# Substitutions in a minibinder against a Bacteroidota nucleotidyltransferase domain protein

The target was a polymerase beta nucleotidyltransferase domain-containing protein from Bacteroidota.

Target sequence: MKLTLEQIDQIKIFFSDKPVKKVYLFGSYARGEANENSDVDLLIDWDYSRIIGLDYVFWWEEIKELLHKDVDFVSLKYVSPLIENYVNEDKILIYEA

Starting binder: MTLVERARIVTEYAIAFGLIKEAFEEFKELKKQNPSKSDMEIVLYALEYVMAAHLRRRYLENQ

A model of the two together, with the target as the first chain:
């Protein structure tokens, strides 16, 4: 199962007013291996030249409600070496500011 | 240190260690207990709490 074009467009619109440079999809949805209970794994390249304020805390719940799916945020700057290859092998650019 | 600087530090810590879910859950609990306080004040408390808890966990894991 892959994300629909509508879901991808929702993600693009969601992040268009956020302090991000790029958002990548990775994990099972990027590989087309997801099921209806799979998390949407997002790799986010935050724009640290802008202020990332307290509203950040609500963004996870907001995008989860928007997509009606669980969502995980992984920040590109802080990707653990333990998962770096996994994330980088399958990532698909879905938003660029 | 200004309030804006405190907010930035705790927010960037949560981003660095993937603590957004924990911060939101703490916010929800604190908001139930303090419904008249502003969301911004409660979020700051939630992020500070989550950072402190995570720092303690990191310290214990690195012993």
């Amino acid at each position: 199962m892959k994300l629909t074009l509508e879901q991808i467009d929702q993600i693009k619109i969601f992040f268009s007013d956020k302090p991000v440079k790029k958002v990548y999809l990775f994990g099972s949805y990027a590989r087309g291996e997801a099921n209806e209970n799979s998390d949407v794994d997002l790799l986010i390249d935050w724009d640290y030249s802008r202020i990332i304020g307290l509203d950040y805390v609500f963004w996870w719940e907001e995008i989860k409600e928007l997509l009606h799916k669980d969502v995980d945020f992984v920040s590109l700057k802080y990707v653990s070496p333990l998962i770096e290859n996994y994330v980088n092998e399958d990532k698909i650019l879905i938003y660029e500011a | 240190m200004t309030l804006v600087e405190r907010a930035r530090i705790v927010t960037e810590y949560a981003i660095a260690f993937g603590l957004i879910k924990e911060a939101f859950e703490e916010f929800k609990e604190l908001k139930k207990q303090n419904p008249s306080k502003s969301d911004m004040e409660i979020v700051l408390y939630a992020l500070e709490y989550v950072m402190a808890a995570h720092l303690r966990r990191r310290y214990l894991e690195n012993q």

All structures and changes in binding were computed predictions, not laboratory measurements.

## Round 1: R8I+A23K

In the starting binder, R8 on helix 1 had no stable target contact, while A23 on helix 2 rested against target V57. R8I+A23K was predicted to impair binding severely and was discarded. No reliable pose emerged; a long, charged lysine may have been unsuitable beside a hydrophobic valine, although R8I could also have contributed.

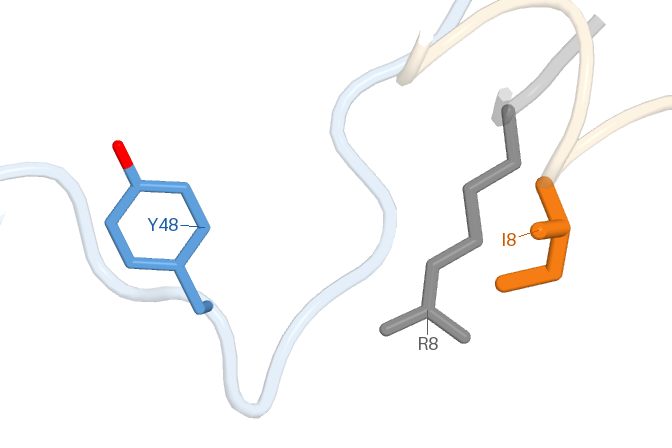
R8I overlaid on the earlier design's pose, with the old side chain gray, the new one orange and target Y48 blue. Throughout, dashed lines are the polar contacts of just the one model drawn; the description keeps to bonds found in a majority of the models.

## Round 2: V43A

Binder V43, on helix 3, touched target L54, V57 and F58. Trimming it to alanine was predicted to improve binding greatly, and this variant became the current lead. A43 kept target V57 and F58. Binder F27 gained contact with target V57 as binder I20 and A23 lost it, and binder I15 reached target Y78. The smaller side chain probably let the helices settle differently against this hydrophobic patch.

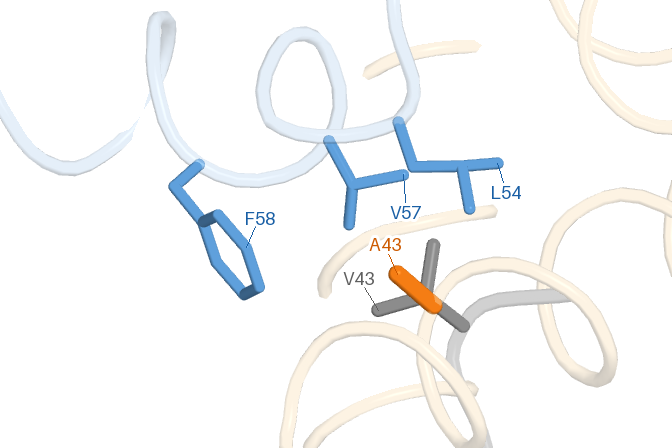
V43A with target L54, V57 and F58.

## Round 3: F24M+M40E

Binder F24 on helix 2 lay against target F58, W60 and E61, and binder M40 on helix 3 against target L54, D55 and F58. F24M+M40E was predicted to impair binding strongly. M24 exchanged target E61 for V57, and E40 retained only target L54. Losing an aromatic ring, placing charge beside hydrophobic residues, or both apparently outweighed a new salt bridge between binder K28 and target E61.

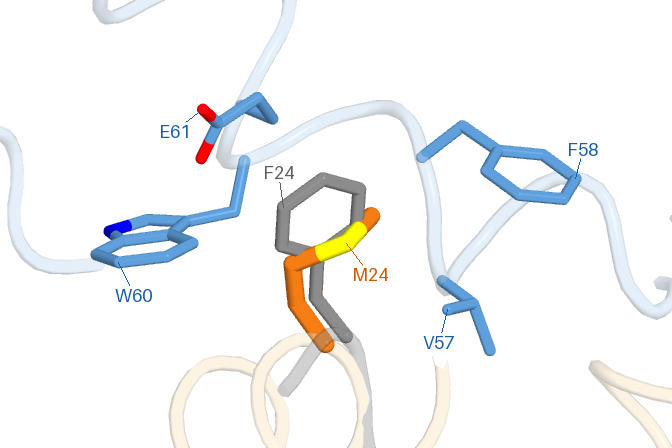
F24M with target V57, F58, W60 and E61.

## Round 4: I42V

I42V shortened a helix 3 residue that had no persistent target contact. Binding was predicted to remain about the same, and the substitution was not kept. V42 also stayed off the interface, which may explain the tolerance, although binder I15 lost contact with target Y78.

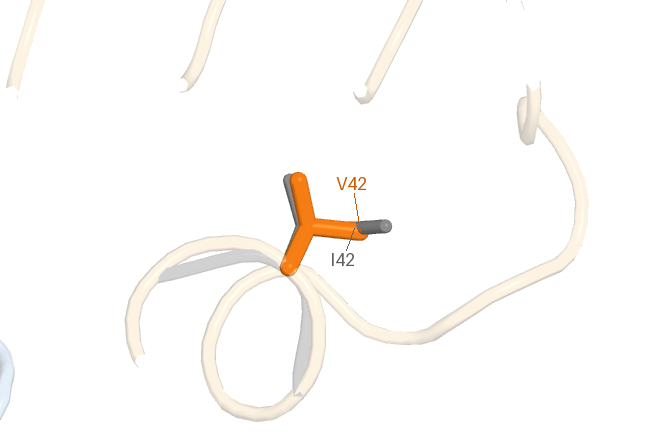
I42V, with no target residue near enough to draw.

## Round 5: I15V+I20P

Binder I15 on helix 1 contacted target I52, Y56 and Y78, while binder I20 on helix 2 met target Y56, W60 and F73. I15V+I20P was predicted to improve binding and joined the current lead.

V15 sat against target W46, I52 and Y56, with a backbone hydrogen bond to target S75, and P20 kept the isoleucine's aromatic partners. Binder A14 gained packing and a backbone hydrogen bond with target Y56, and binder A23 regained target V57. Proline suits aromatic faces and is often tolerated near the start of a helix. The more compact side chains may have allowed a closer approach, but neither could be credited separately.

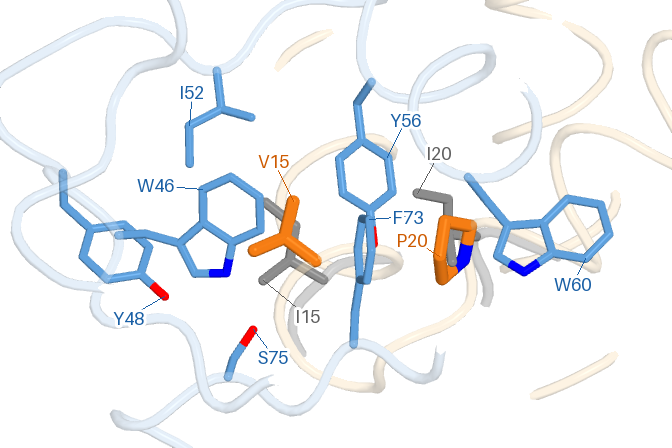
I15V+I20P with target W46, I52, Y56, W60, F73 and S75.

## Round 6: V15E

V15E put a charge where binder V15 had met target W46, I52 and Y56. It was predicted to impair binding sharply. E15 formed hydrogen bonds with target W46, Y48 and S75 but lost target I52. These bonds probably failed to repay the cost of stripping water from a carboxylate in a largely hydrophobic pocket.

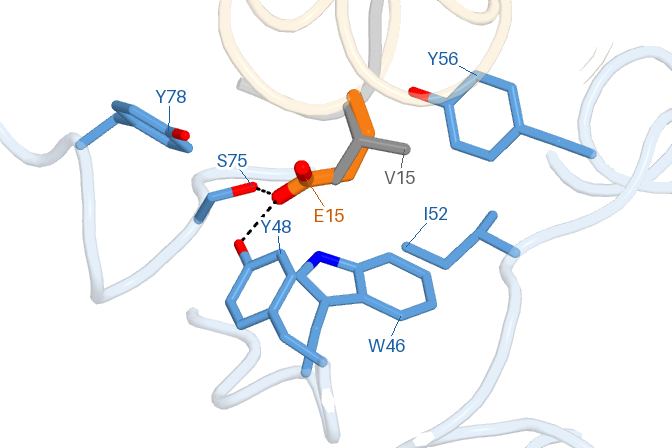
V15E with target W46, Y48, I52, Y56 and S75.

## Round 7: V15L+A16S

This pair changed binder V15 in the same pocket and its neighbour A16, which touched target Y78. The prediction was a large impairment of binding. L15 contacted target I51 instead of I52, and S16 hydrogen-bonded to target Y48 and, through the backbone, S75. Binder T11 shifted from target I52 and Y56 to I51 and G53. Either substitution may have displaced helix 1 from a better fit around target I52.

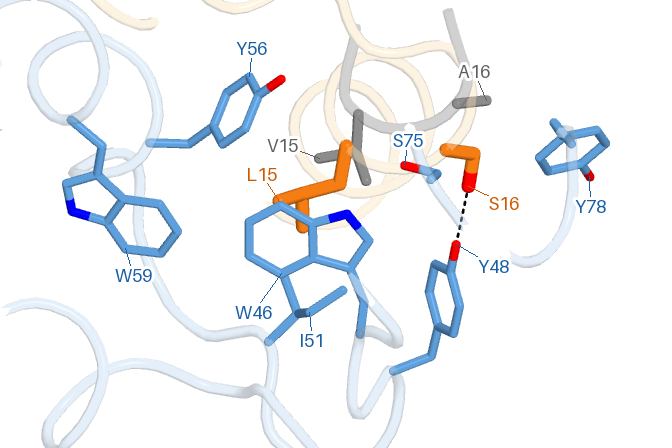
V15L+A16S with target W46, Y48, I51, Y56, S75 and Y78.

## Round 8: E12Y+K37S

Neither binder E12 on helix 1 nor binder K37 in a loop had a lasting target contact. Together, E12Y+K37S was predicted to improve binding, and both substitutions were carried forward. Y12 packed against target Y48 and I52 and hydrogen-bonded to the backbone of target R50 and I52, whereas S37 remained off the interface. Tyrosine, offering both a ring and a hydroxyl to this target loop, was the likelier contributor, although it was never introduced alone.

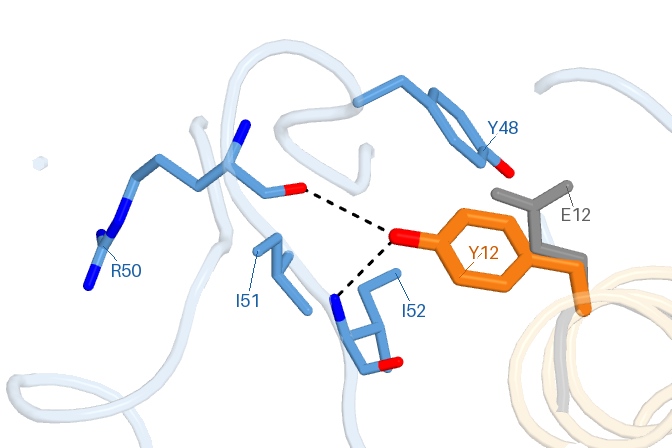
E12Y with target Y48, R50, I51 and I52.

## Round 9: L19M

Binder L19 on helix 2 only grazed target Y56. Methionine here was predicted to impair binding, so leucine stayed. M19 made the same marginal contact, and the contacts therefore did not explain the result.

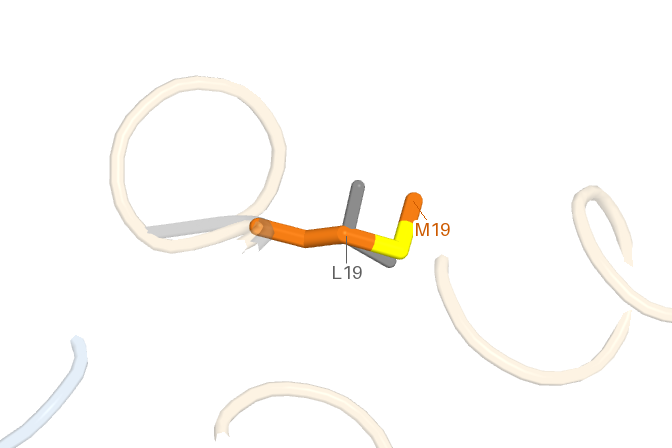
L19M, with no target residue close enough to show.

## Round 10: K21E+L47M

Binder K21 on helix 2 leaned on target W60, and binder L47 on helix 3 on target V57. K21E+L47M was predicted to impair binding severely. The complex could not be modelled with confidence. Charge reversal near target D72, a salt-bridge partner of K21 in the starting design, may have been unfavourable, as may the more flexible methionine.

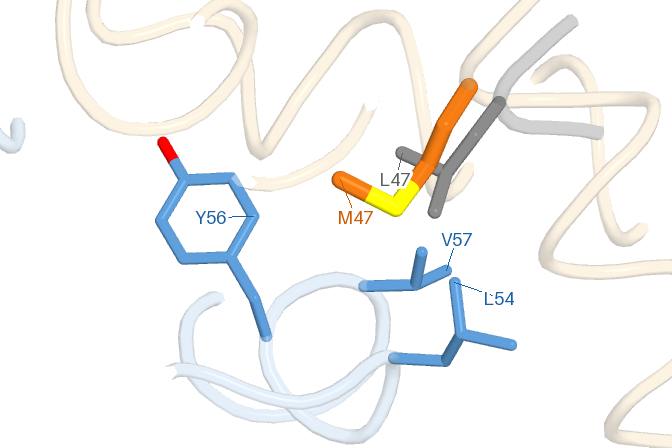
L47M with target L54, Y56 and V57.

## Round 11: Y12I+P20I

Binder Y12 engaged target Y48, R50 and I52, while binder P20 faced target Y56, W60 and F73. Replacing both with isoleucine was predicted to impair binding greatly. I12 kept only target Y48 and lost the hydrogen bonds to the loop; I20 added target W59. Binder A14 and A23 lost the packing gained in round 5. A looser hold on the loop and renewed bulk at position 20 could both have mattered.

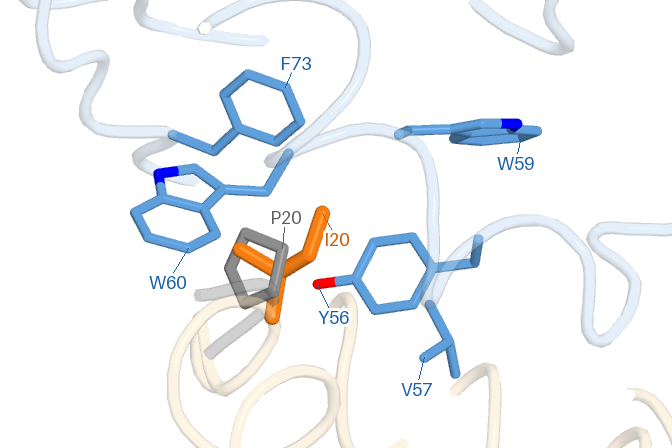
P20I with target Y56, W59, W60 and F73.

## Round 12: F24M+M40S

In the current lead, binder F24 touched target F58, W60 and E61, and binder M40 touched target L54 and F58. Predicted binding was much impaired by F24M+M40S. M24 kept its partners and added target V57, but S40 merely brushed target L54. As in round 3, large hydrophobic side chains seemed important here, but both rounds changed both positions, leaving their roles unresolved.

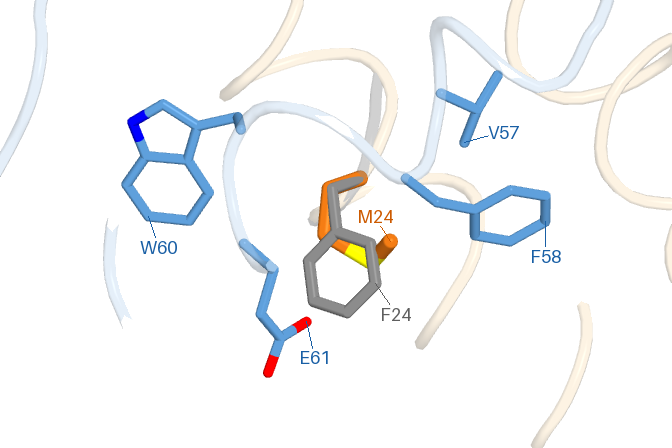
F24M with target V57, F58, W60 and E61.

## Round 13: T11L+A14L

On helix 1, binder T11 contacted target I52, and binder A14 packed against target Y56 and shared a backbone hydrogen bond with it. Leucine at both positions was predicted to impair binding severely. No dependable pose was obtained; the larger side chains may have lacked room on this closely fitted face.

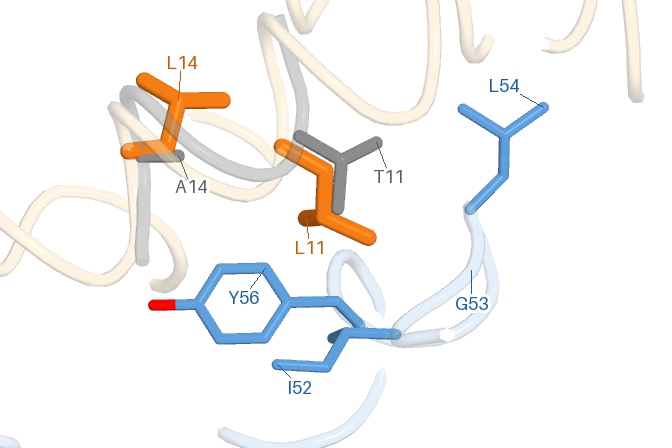
T11L+A14L overlaid on the earlier design's pose, with target I52, G53, L54 and Y56.

## Round 14: A16Y+L19F

Aromatic rings replaced binder A16, which touched target Y78, and binder L19, at the fringe of target Y56. The pair was predicted to impair binding strongly. Y16 contacted target K77 and Y78, with a backbone hydrogen bond to target S75, while F19 remained peripheral. Binder F17 gained target Y78, and binder A23 lost target V57. These contacts offered no clear explanation for so large an effect.

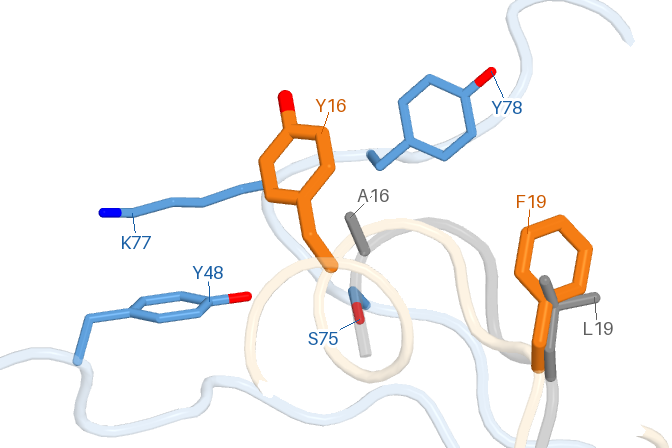
A16Y+L19F with target Y48, S75, K77 and Y78.

## Round 15: L19E+K21R

Binder L19 scarcely reached target Y56, and binder K21 lay against target W60. With L19E+K21R, predicted binding was heavily impaired. E19 had no stable target contact, while R21 kept target W60 and formed a salt bridge with target D70. Binder A23 again lost target V57. Every variant replacing L19 fared worse, so this leucine may have supported the binder's own fold.

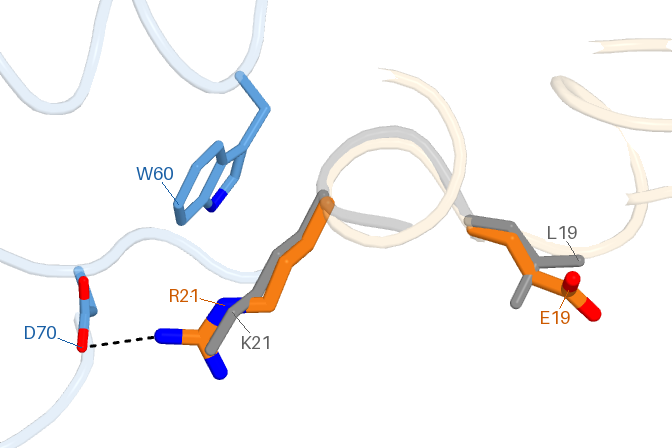
L19E+K21R with target W60 and D70.

## Round 16: A14Y+A16F

Binder A14 and A16 sat against target Y56 and Y78, respectively. A14Y+A16F was predicted to impair binding greatly and was not retained. The binder could not be placed reliably. Crowding was a plausible cause, consistent with the enlargement of these alanines in earlier rounds.

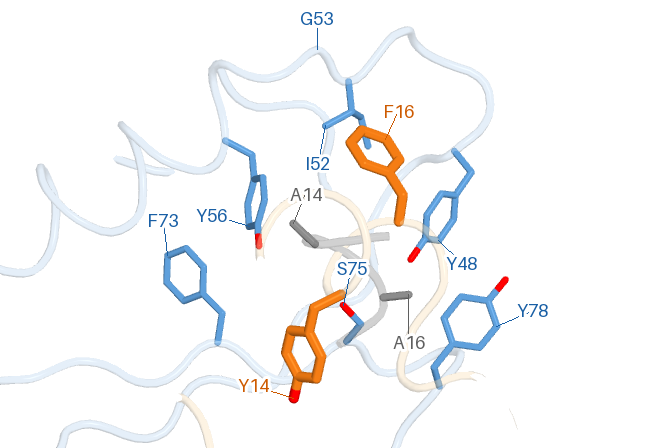
A14Y+A16F with target Y48, I52, Y56, F73 and Y78.

## The final design: E12Y+I15V+I20P+K37S+V43A

The best design overall arose in round 8 and was predicted to bind far better than the starting binder, with a confidently modelled interface.

Final binder: MTLVERARIVTYYAVAFGLPKEAFEEFKELKKQNPSSSDMEIALYALEYVMAAHLRRRYLENQ

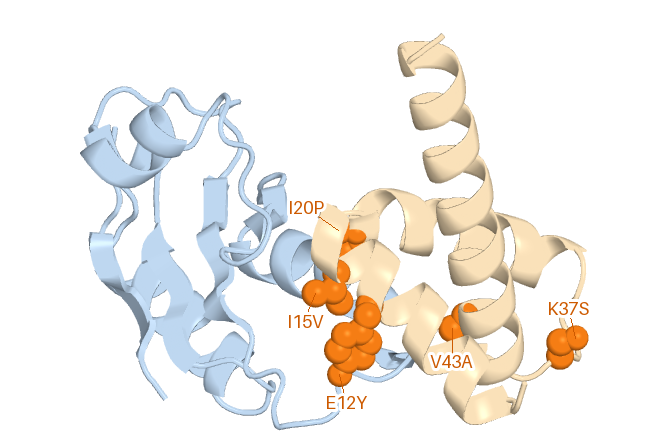
The final complex, with the target pale blue, the binder pale orange and side chains that differ from the start as orange spheres.

## What the predictions favoured

The predictions favoured a closely fitted, largely hydrophobic face. On binder helix 1, this meant tyrosine at 12 to pack against the target's Y48–I52 loop and hydrogen-bond to its backbone, and a compact nonpolar valine at 15 among target W46, I52 and Y56, flanked by the binder's small T11, A14 and A16. On helices 2 and 3, it meant proline at 20 against target Y56, W60 and F73, and alanine at 23 and 43 beside target V57. The binder's larger F24, F27, M40, L44 and L47 covered the patch formed by target L54, V57, F58 and W60, and binder L19 and K21 were best left unchanged.

The clearest single-substitution evidence supported a small residue at binder position 43 and argued against a negative charge at 15. Paired substitutions suggested avoiding bulk at 11, 14 and 16, lysine at 23, and loss of the ring at 24 together with a polar residue at 40. Added hydrogen bonds or salt bridges did not rescue predicted binding when the hydrophobic fit was disturbed.